The target is an HMA domain-containing protein from an unclassified Maribacter, possibly a single domain of it, with the sequence MSNSILRQDVVEKNTSIEHNQRTSTAIVGIDGMACQEGCADKIGLNLQNTPGVIAAEVSYEKKEALVKFNPEVVSIAELESVITSTKVKTYVYSINSITIKE

The starting design is an 84-residue minibinder with the sequence SMERAFADLFEAADRPTEAVVERFHAVAIEAFERLPITSAEGRRLRRAFFAWMRSDEPDPEEEVRRLILDVTRFMIEFMRRNPQ

Predicted structure:
């Protein structure tokens, strides 16, 4: 009955999930897109479905992808691979530039 | 011309070889992006065409033939009614 005091100080230390959630932004120049609805939108879907990608917007008009991602989960090389391995029928894509923002 | 290209595709659709399908992609993309198609059938065909383009599934020959025929017939009729 009298020893309940000993446990009060240690109860509140269960915060083992204090991982930093970092985000980075990549602006990727893309060659080979023929249209928004076929090419650009498919690349966007594949990027959005990639673990670690928070958001992705692909523009046929600008010939680029804007990708927000967690660099602890997905690497730049993996993002590049998603873009270059995407196929829409016979259309294939290549990267002409990449700019990283913190 | 875009109309001639669709007429050629209509004639070739019975045998949708890889070359025919590749040409169909390019001509249909240009038409859907440039022509002011607002009809319900035109919008339905646009949705079907781009859904087919984005699909990762194999393309059954009969479905490809049907899509080529439907789109080419629609485009030829559209352009004849809307000359530009």
């Amino acid at each position: 009955m009298s020893n309940s005091i000993l446990r009060q100080d240690v109860v509140e230390k269960n915060t083992s999930i204090e991982h930093n959630q970092r985000t980075s932004t990549a602006i990727v120049g893309i060659d080979g897109m023929a249209c928004q609805e076929g090419c650009a939108d498919k690349i966007g879907l594949n990027l959005q479905n990639t673990p670690g990608v928070i958001a992705a917007e692909v523009s046929y008009e600008k010939k680029e992808a804007l990708v927000k991602f967690n660099p602890e989960v997905v690497s730049i090389a993996e993002l590049e691979s998603v873009i270059t391995s995407t196929k829409v029928k016979t259309y294939v894509y290549s990267i002409n530039s990449i700019t990283i923002k913190e | 011309s875009m109309e001639r290209a669709f007429a050629d595709l209509f004639e070739a659709a019975d045998r949708p070889t890889e070359a025919v399908v590749e040409r169909f992609h390019a001509v249909a993309i240009e038409a859907f992006e440039r022509l002011p198609i607002t009809s319900a059938e035109g919008r339905r065909l646009r949705r079907a065409f781009f859904a087919w383009m984005r699909s990762d599934e194999p393309d059954p020959e009969e479905e490809v033939r049907r899509l080529i025929l439907d789109v080419t017939r629609f485009m030829i009729e559209f352009m004849r009614r809307n000359p530009q």

The site comprises the target's helical residues E37, G38, D41, K42 and L45 and its loop residues A34, C35, V88, K89, T90 and Y91. The binder faces it with helix 2, helix 3 and the loop that follows. All structures and binding outcomes described here come from computational prediction, not from measurement. Mutations refer to the binder, and each variant is built on and compared with the baseline, the best design up to that point.

F10Y alters a phenylalanine in helix 1 that has no steady contact with the target. The mutation leaves the predicted hold on the target tighter, and the variant becomes the baseline. Y10 has no steady contact either, so the interface does not explain the gain; the added hydroxyl may act through the binder's own structure.

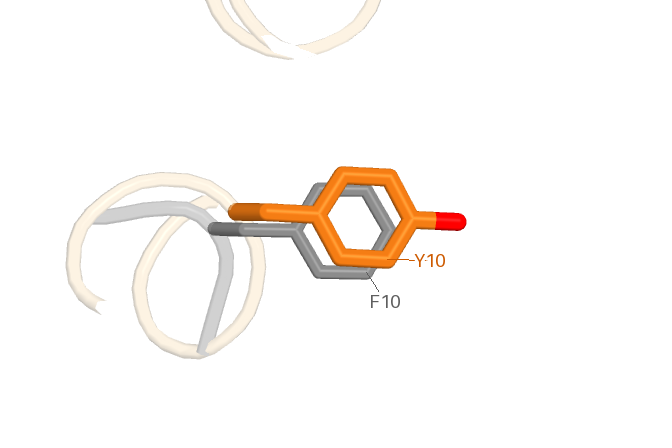
F10Y, with no target residue near enough to draw; in the close-ups the old side chain is gray, the new one orange and target residues blue. The close-ups each come from a single predicted structure, whose polar contacts are dashed; the text goes by what most predictions agree on, which may be fewer bonds.

S55R replaces a loop serine that only grazes the target's K89. Predicted affinity roughly matches the baseline, which stands. R55 forms a backbone hydrogen bond to K89, and the binder's F50 gains packing against the target's C35, but these additions apparently count for little.

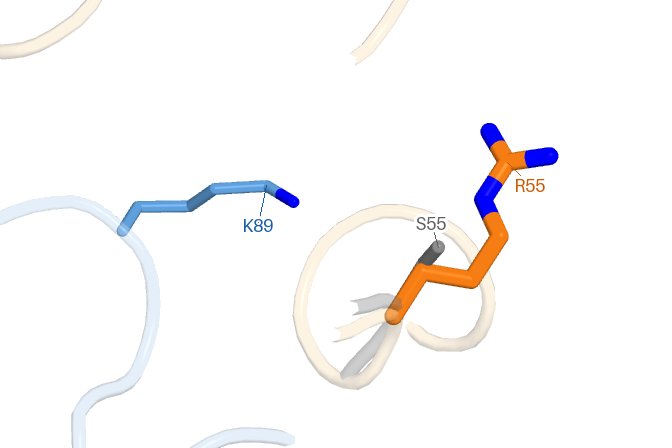
S55R beside the target's K89.

D56S changes the next loop residue, an aspartate in a salt bridge with the target's K42. With this mutation, engagement is expected to be severely impaired, and the aspartate stays. S56 merely brushes K42, which suggests that, in this baseline, nothing makes up for the lost charge pair.

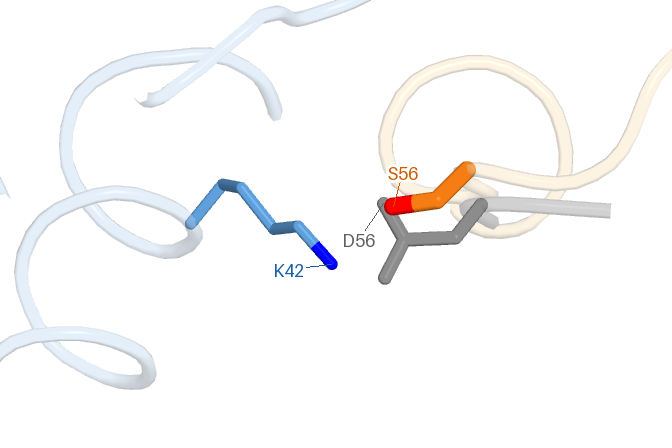
D56S beside the target's K42.

E33D shortens a helix 2 glutamate that lies near the like-charged target E37 in the starting design and now lightly touches A34, C35 and Q36. The modelled hold stays about as it was, and the mutation is dropped. D33 has no steady target contact, so those glancing contacts seem dispensable.

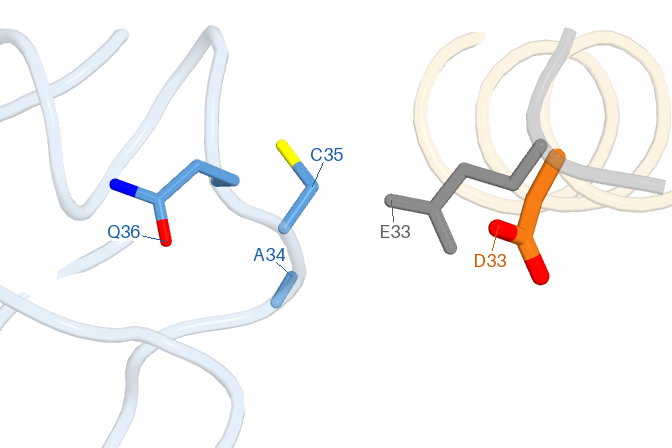
E33D with the target's A34, C35 and Q36.

S1N changes the binder's first residue, which has no lasting contact with the target. Computed affinity is about level with the baseline, which is retained. N1 likewise stays clear of the target, and although the binder's R46 gains packing against the target's E37, no benefit follows.

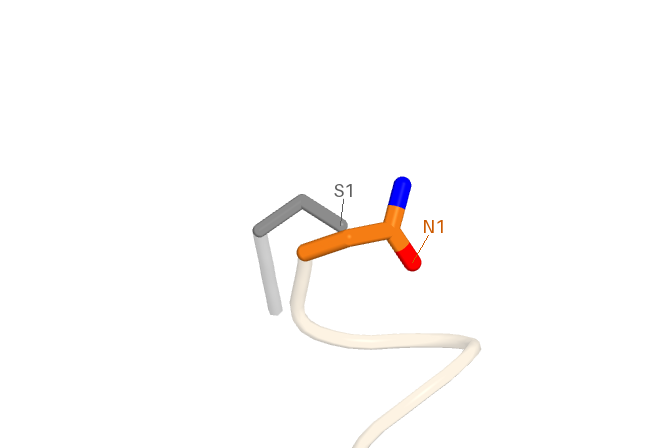
S1N, with no target residue close enough to be shown.

M53D concerns a helix 3 methionine that rests against the target's V88 and Y91. If the binder takes on this mutation, its predicted engagement is greatly impaired, so methionine remains. The variant cannot be placed on the target with confidence, and its contacts are unknown. A short, charged side chain probably both forfeits the hydrophobic packing and is costly to bury there.

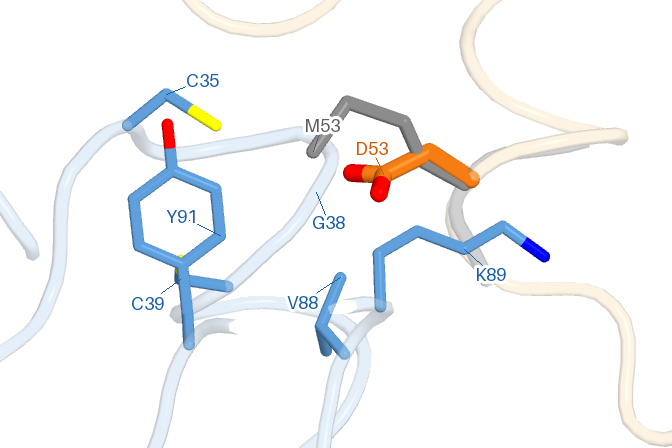
M53D, laid onto the earlier design's pose, with the target's C35, G38, C39, V88, K89 and Y91.

H25M replaces a helix 2 histidine that packs against the target's K89 and Y91. It leaves the predicted hold far tighter, and F10Y/H25M becomes the baseline. M25 has the same partners, while the binder's E18 gains packing against the target's T90, and M53 against G38. A flexible, nonpolar side chain plausibly fits the lysine's hydrocarbon stem and the tyrosine ring better than a polar imidazole does, letting neighbouring residues settle closer.

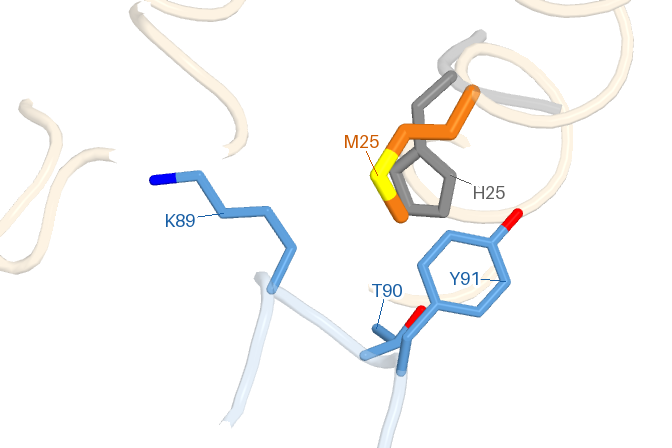
H25M with the target's K89, T90 and Y91.

R46S replaces a helix 3 arginine that forms a salt bridge with the target's E37. Predicted affinity is essentially unchanged, and the baseline stands. S46 scarcely reaches E37, while the binder's F50 picks up packing against the target's C35. The salt bridge appears to contribute little, perhaps because water competes for both charges.

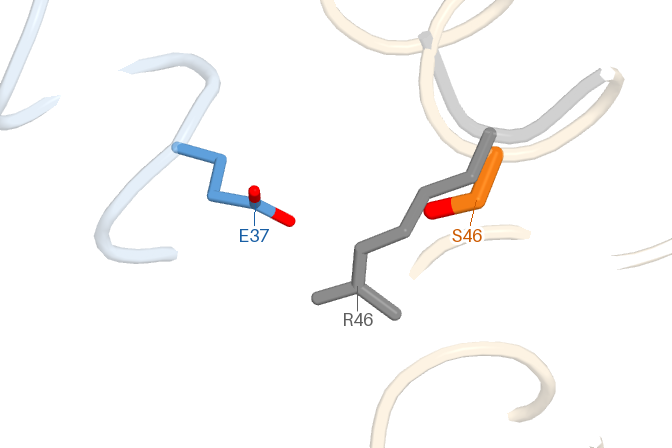
R46S beside the target's E37.

E33Q neutralizes the helix 2 glutamate, which in this baseline just grazes the target's C35. Engagement is likely to be preserved, and the mutation is not carried forward. Q33 makes only slight contact with the target's A34, C35 and Y60, and the outcome suggests that repulsion from E37 is no appreciable burden.

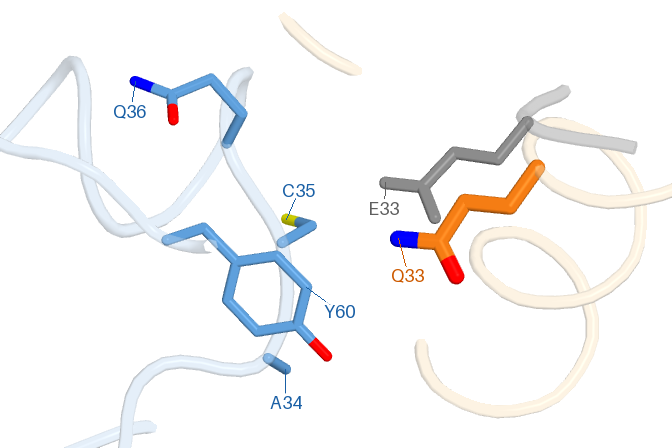
E33Q with the target's A34, C35, Q36 and Y60.

F50Y adds a hydroxyl to a helix 3 phenylalanine that lies against the target's E37 and G38. The computed hold is much as before, and phenylalanine is kept. Y50 packs against the same residues, so the ring seems to do the work. Because glycine has no side chain, G38 plausibly offers an open stretch of helix for a flat ring to cover.

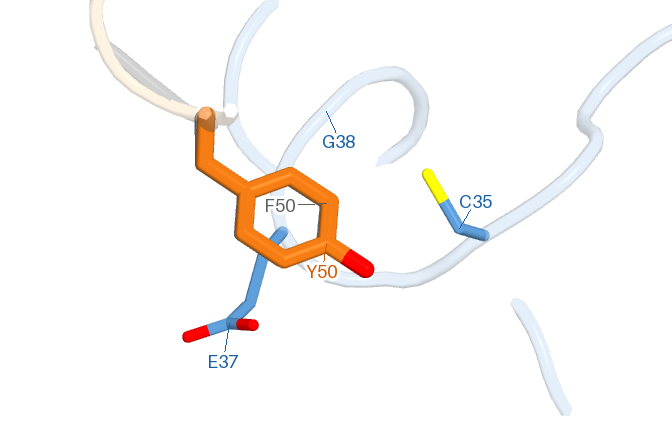
F50Y with the target's C35, E37 and G38.

R46I puts a branched, nonpolar residue in place of the arginine paired with the target's E37. Modelled affinity matches the baseline, which is again retained. I46 has no steady target contact. Together with R46S, this implies that the salt bridge can be given up at little cost.

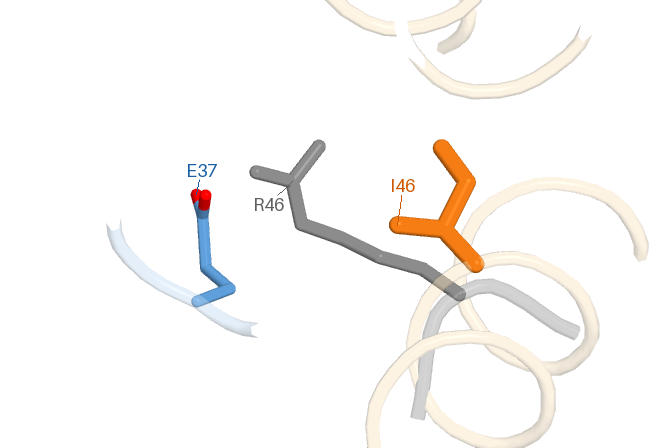
R46I beside the target's E37.

F50G removes the side chain that covers the target's E37 and G38. Engagement is expected to be strongly impaired, and the variant is set aside. G50 hardly touches E37, and the binder's E18 loses its packing against the target's T90. New packing by the binder's I29 against A34 and Y91, and by R46 against E37, does not compensate. Since tyrosine is tolerated, loss of the ring is the likely cause, though glycine may also destabilize helix 3.

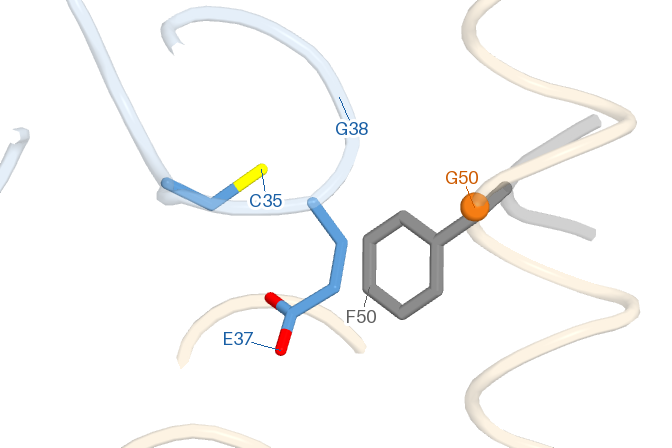
F50G with the target's C35, E37 and G38.

M53W enlarges the methionine that now sits against the target's G38, V88 and Y91. The mutation leaves the predicted hold far looser, and methionine stays. W53 keeps those partners and also reaches the target's A34, C35 and C39, so wider contact need not mean a better fit. The rigid indole is probably too bulky for a space that methionine can adapt to. With M53D, this suggests that both size and nonpolar character matter here.

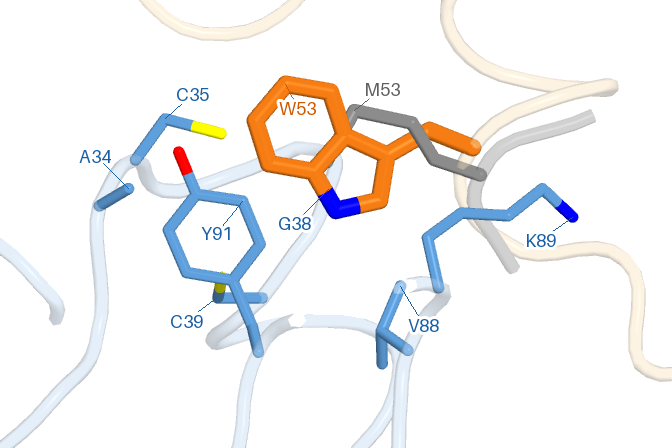
M53W with the target's A34, C35, G38, C39, V88, K89 and Y91.

E33D is now applied to F10Y/H25M, where the glutamate only brushes the target's C35. Predicted affinity stays close to the baseline, which is unchanged. D33 again has no steady contact, consistent with a position at the margin of the interface.

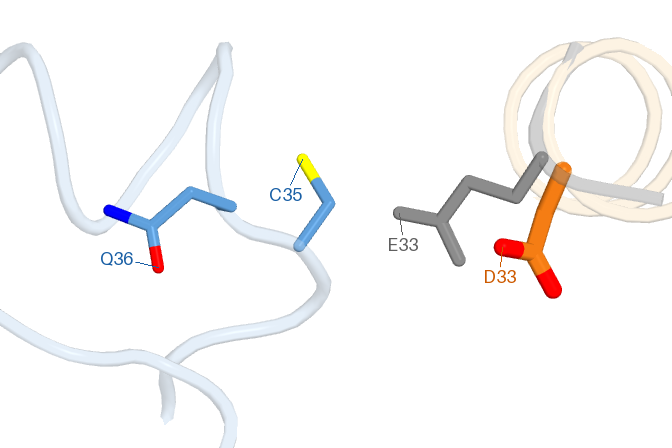
E33D with the target's C35 and Q36.

D56S is likewise applied to F10Y/H25M, where the aspartate still forms its salt bridge with the target's K42. Engagement is predicted to be preserved, and the baseline stands. This time S56 hydrogen bonds to K42, and the binder's I29 gains packing against the target's Y91. The contrast with the earlier loss suggests that the salt bridge matters less when a hydrogen bond replaces it, or when M25 secures the interface elsewhere.

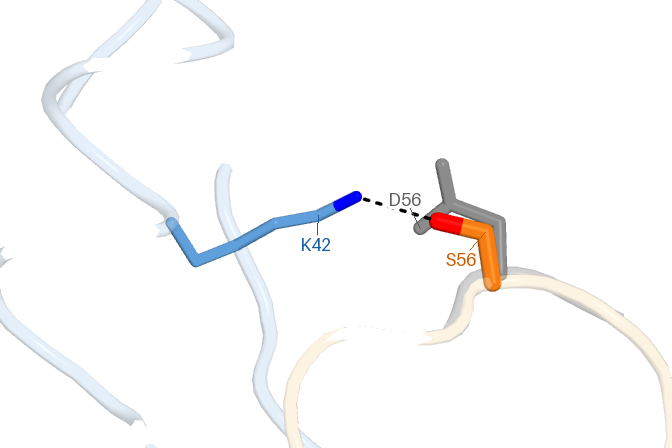
D56S in the F10Y/H25M background, beside the target's K42.

M25Q exchanges the methionine against the target's K89 and Y91 for a polar residue of similar length. It leaves the modelled hold much looser, and methionine is retained. Q25 still packs against both residues and adds a hydrogen bond to the target's T90, but the contacts gained with H25M, E18 against T90 and M53 against G38, disappear. As with histidine, a polar group seems to suit this surface less well, even when it finds a hydrogen-bonding partner.

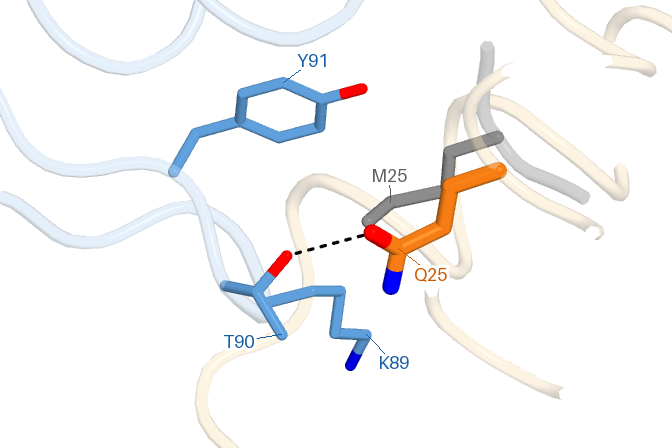
M25Q with the target's K89, T90 and Y91.

The best design overall is F10Y/H25M, which has a confidently modelled interface and is predicted to bind far better than the starting design. Its sequence is SMERAFADLYEAADRPTEAVVERFMAVAIEAFERLPITSAEGRRLRRAFFAWMRSDEPDPEEEVRRLILDVTRFMIEFMRRNPQ

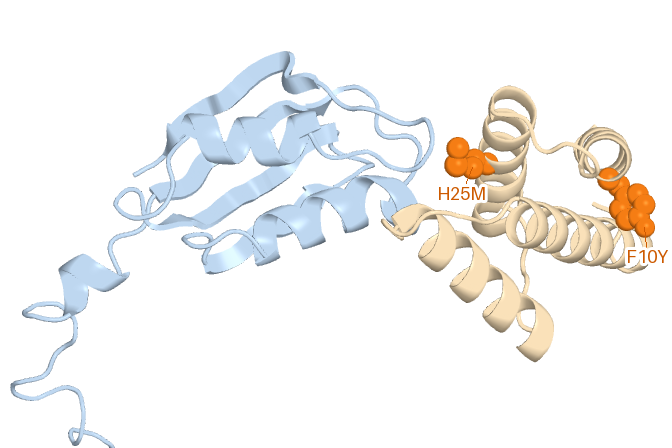
The final complex, with the target in pale blue, the binder in pale orange and the side chains that differ from the start as orange spheres.

For this target, the predictions favor well-fitted nonpolar packing at three binder positions: methionine at 25 against the target's K89 and Y91, methionine at 53 against G38, V88 and Y91, and phenylalanine or tyrosine at 50 over E37 and G38. They disfavor polar histidine or glutamine at 25, charged aspartate or bulky tryptophan at 53, and glycine at 50. Aspartate is the safer choice at 56, opposite the target's K42, since serine is tolerated in only one of the two backgrounds. Tyrosine is favored at 10 for reasons the contacts do not reveal, whereas positions 1, 33, 46 and 55 are indifferent to the substitutions tried. The binder's E18, I29, W52, R54 and D59 also contact the target in the final model, but they are never mutated, so their importance remains untested.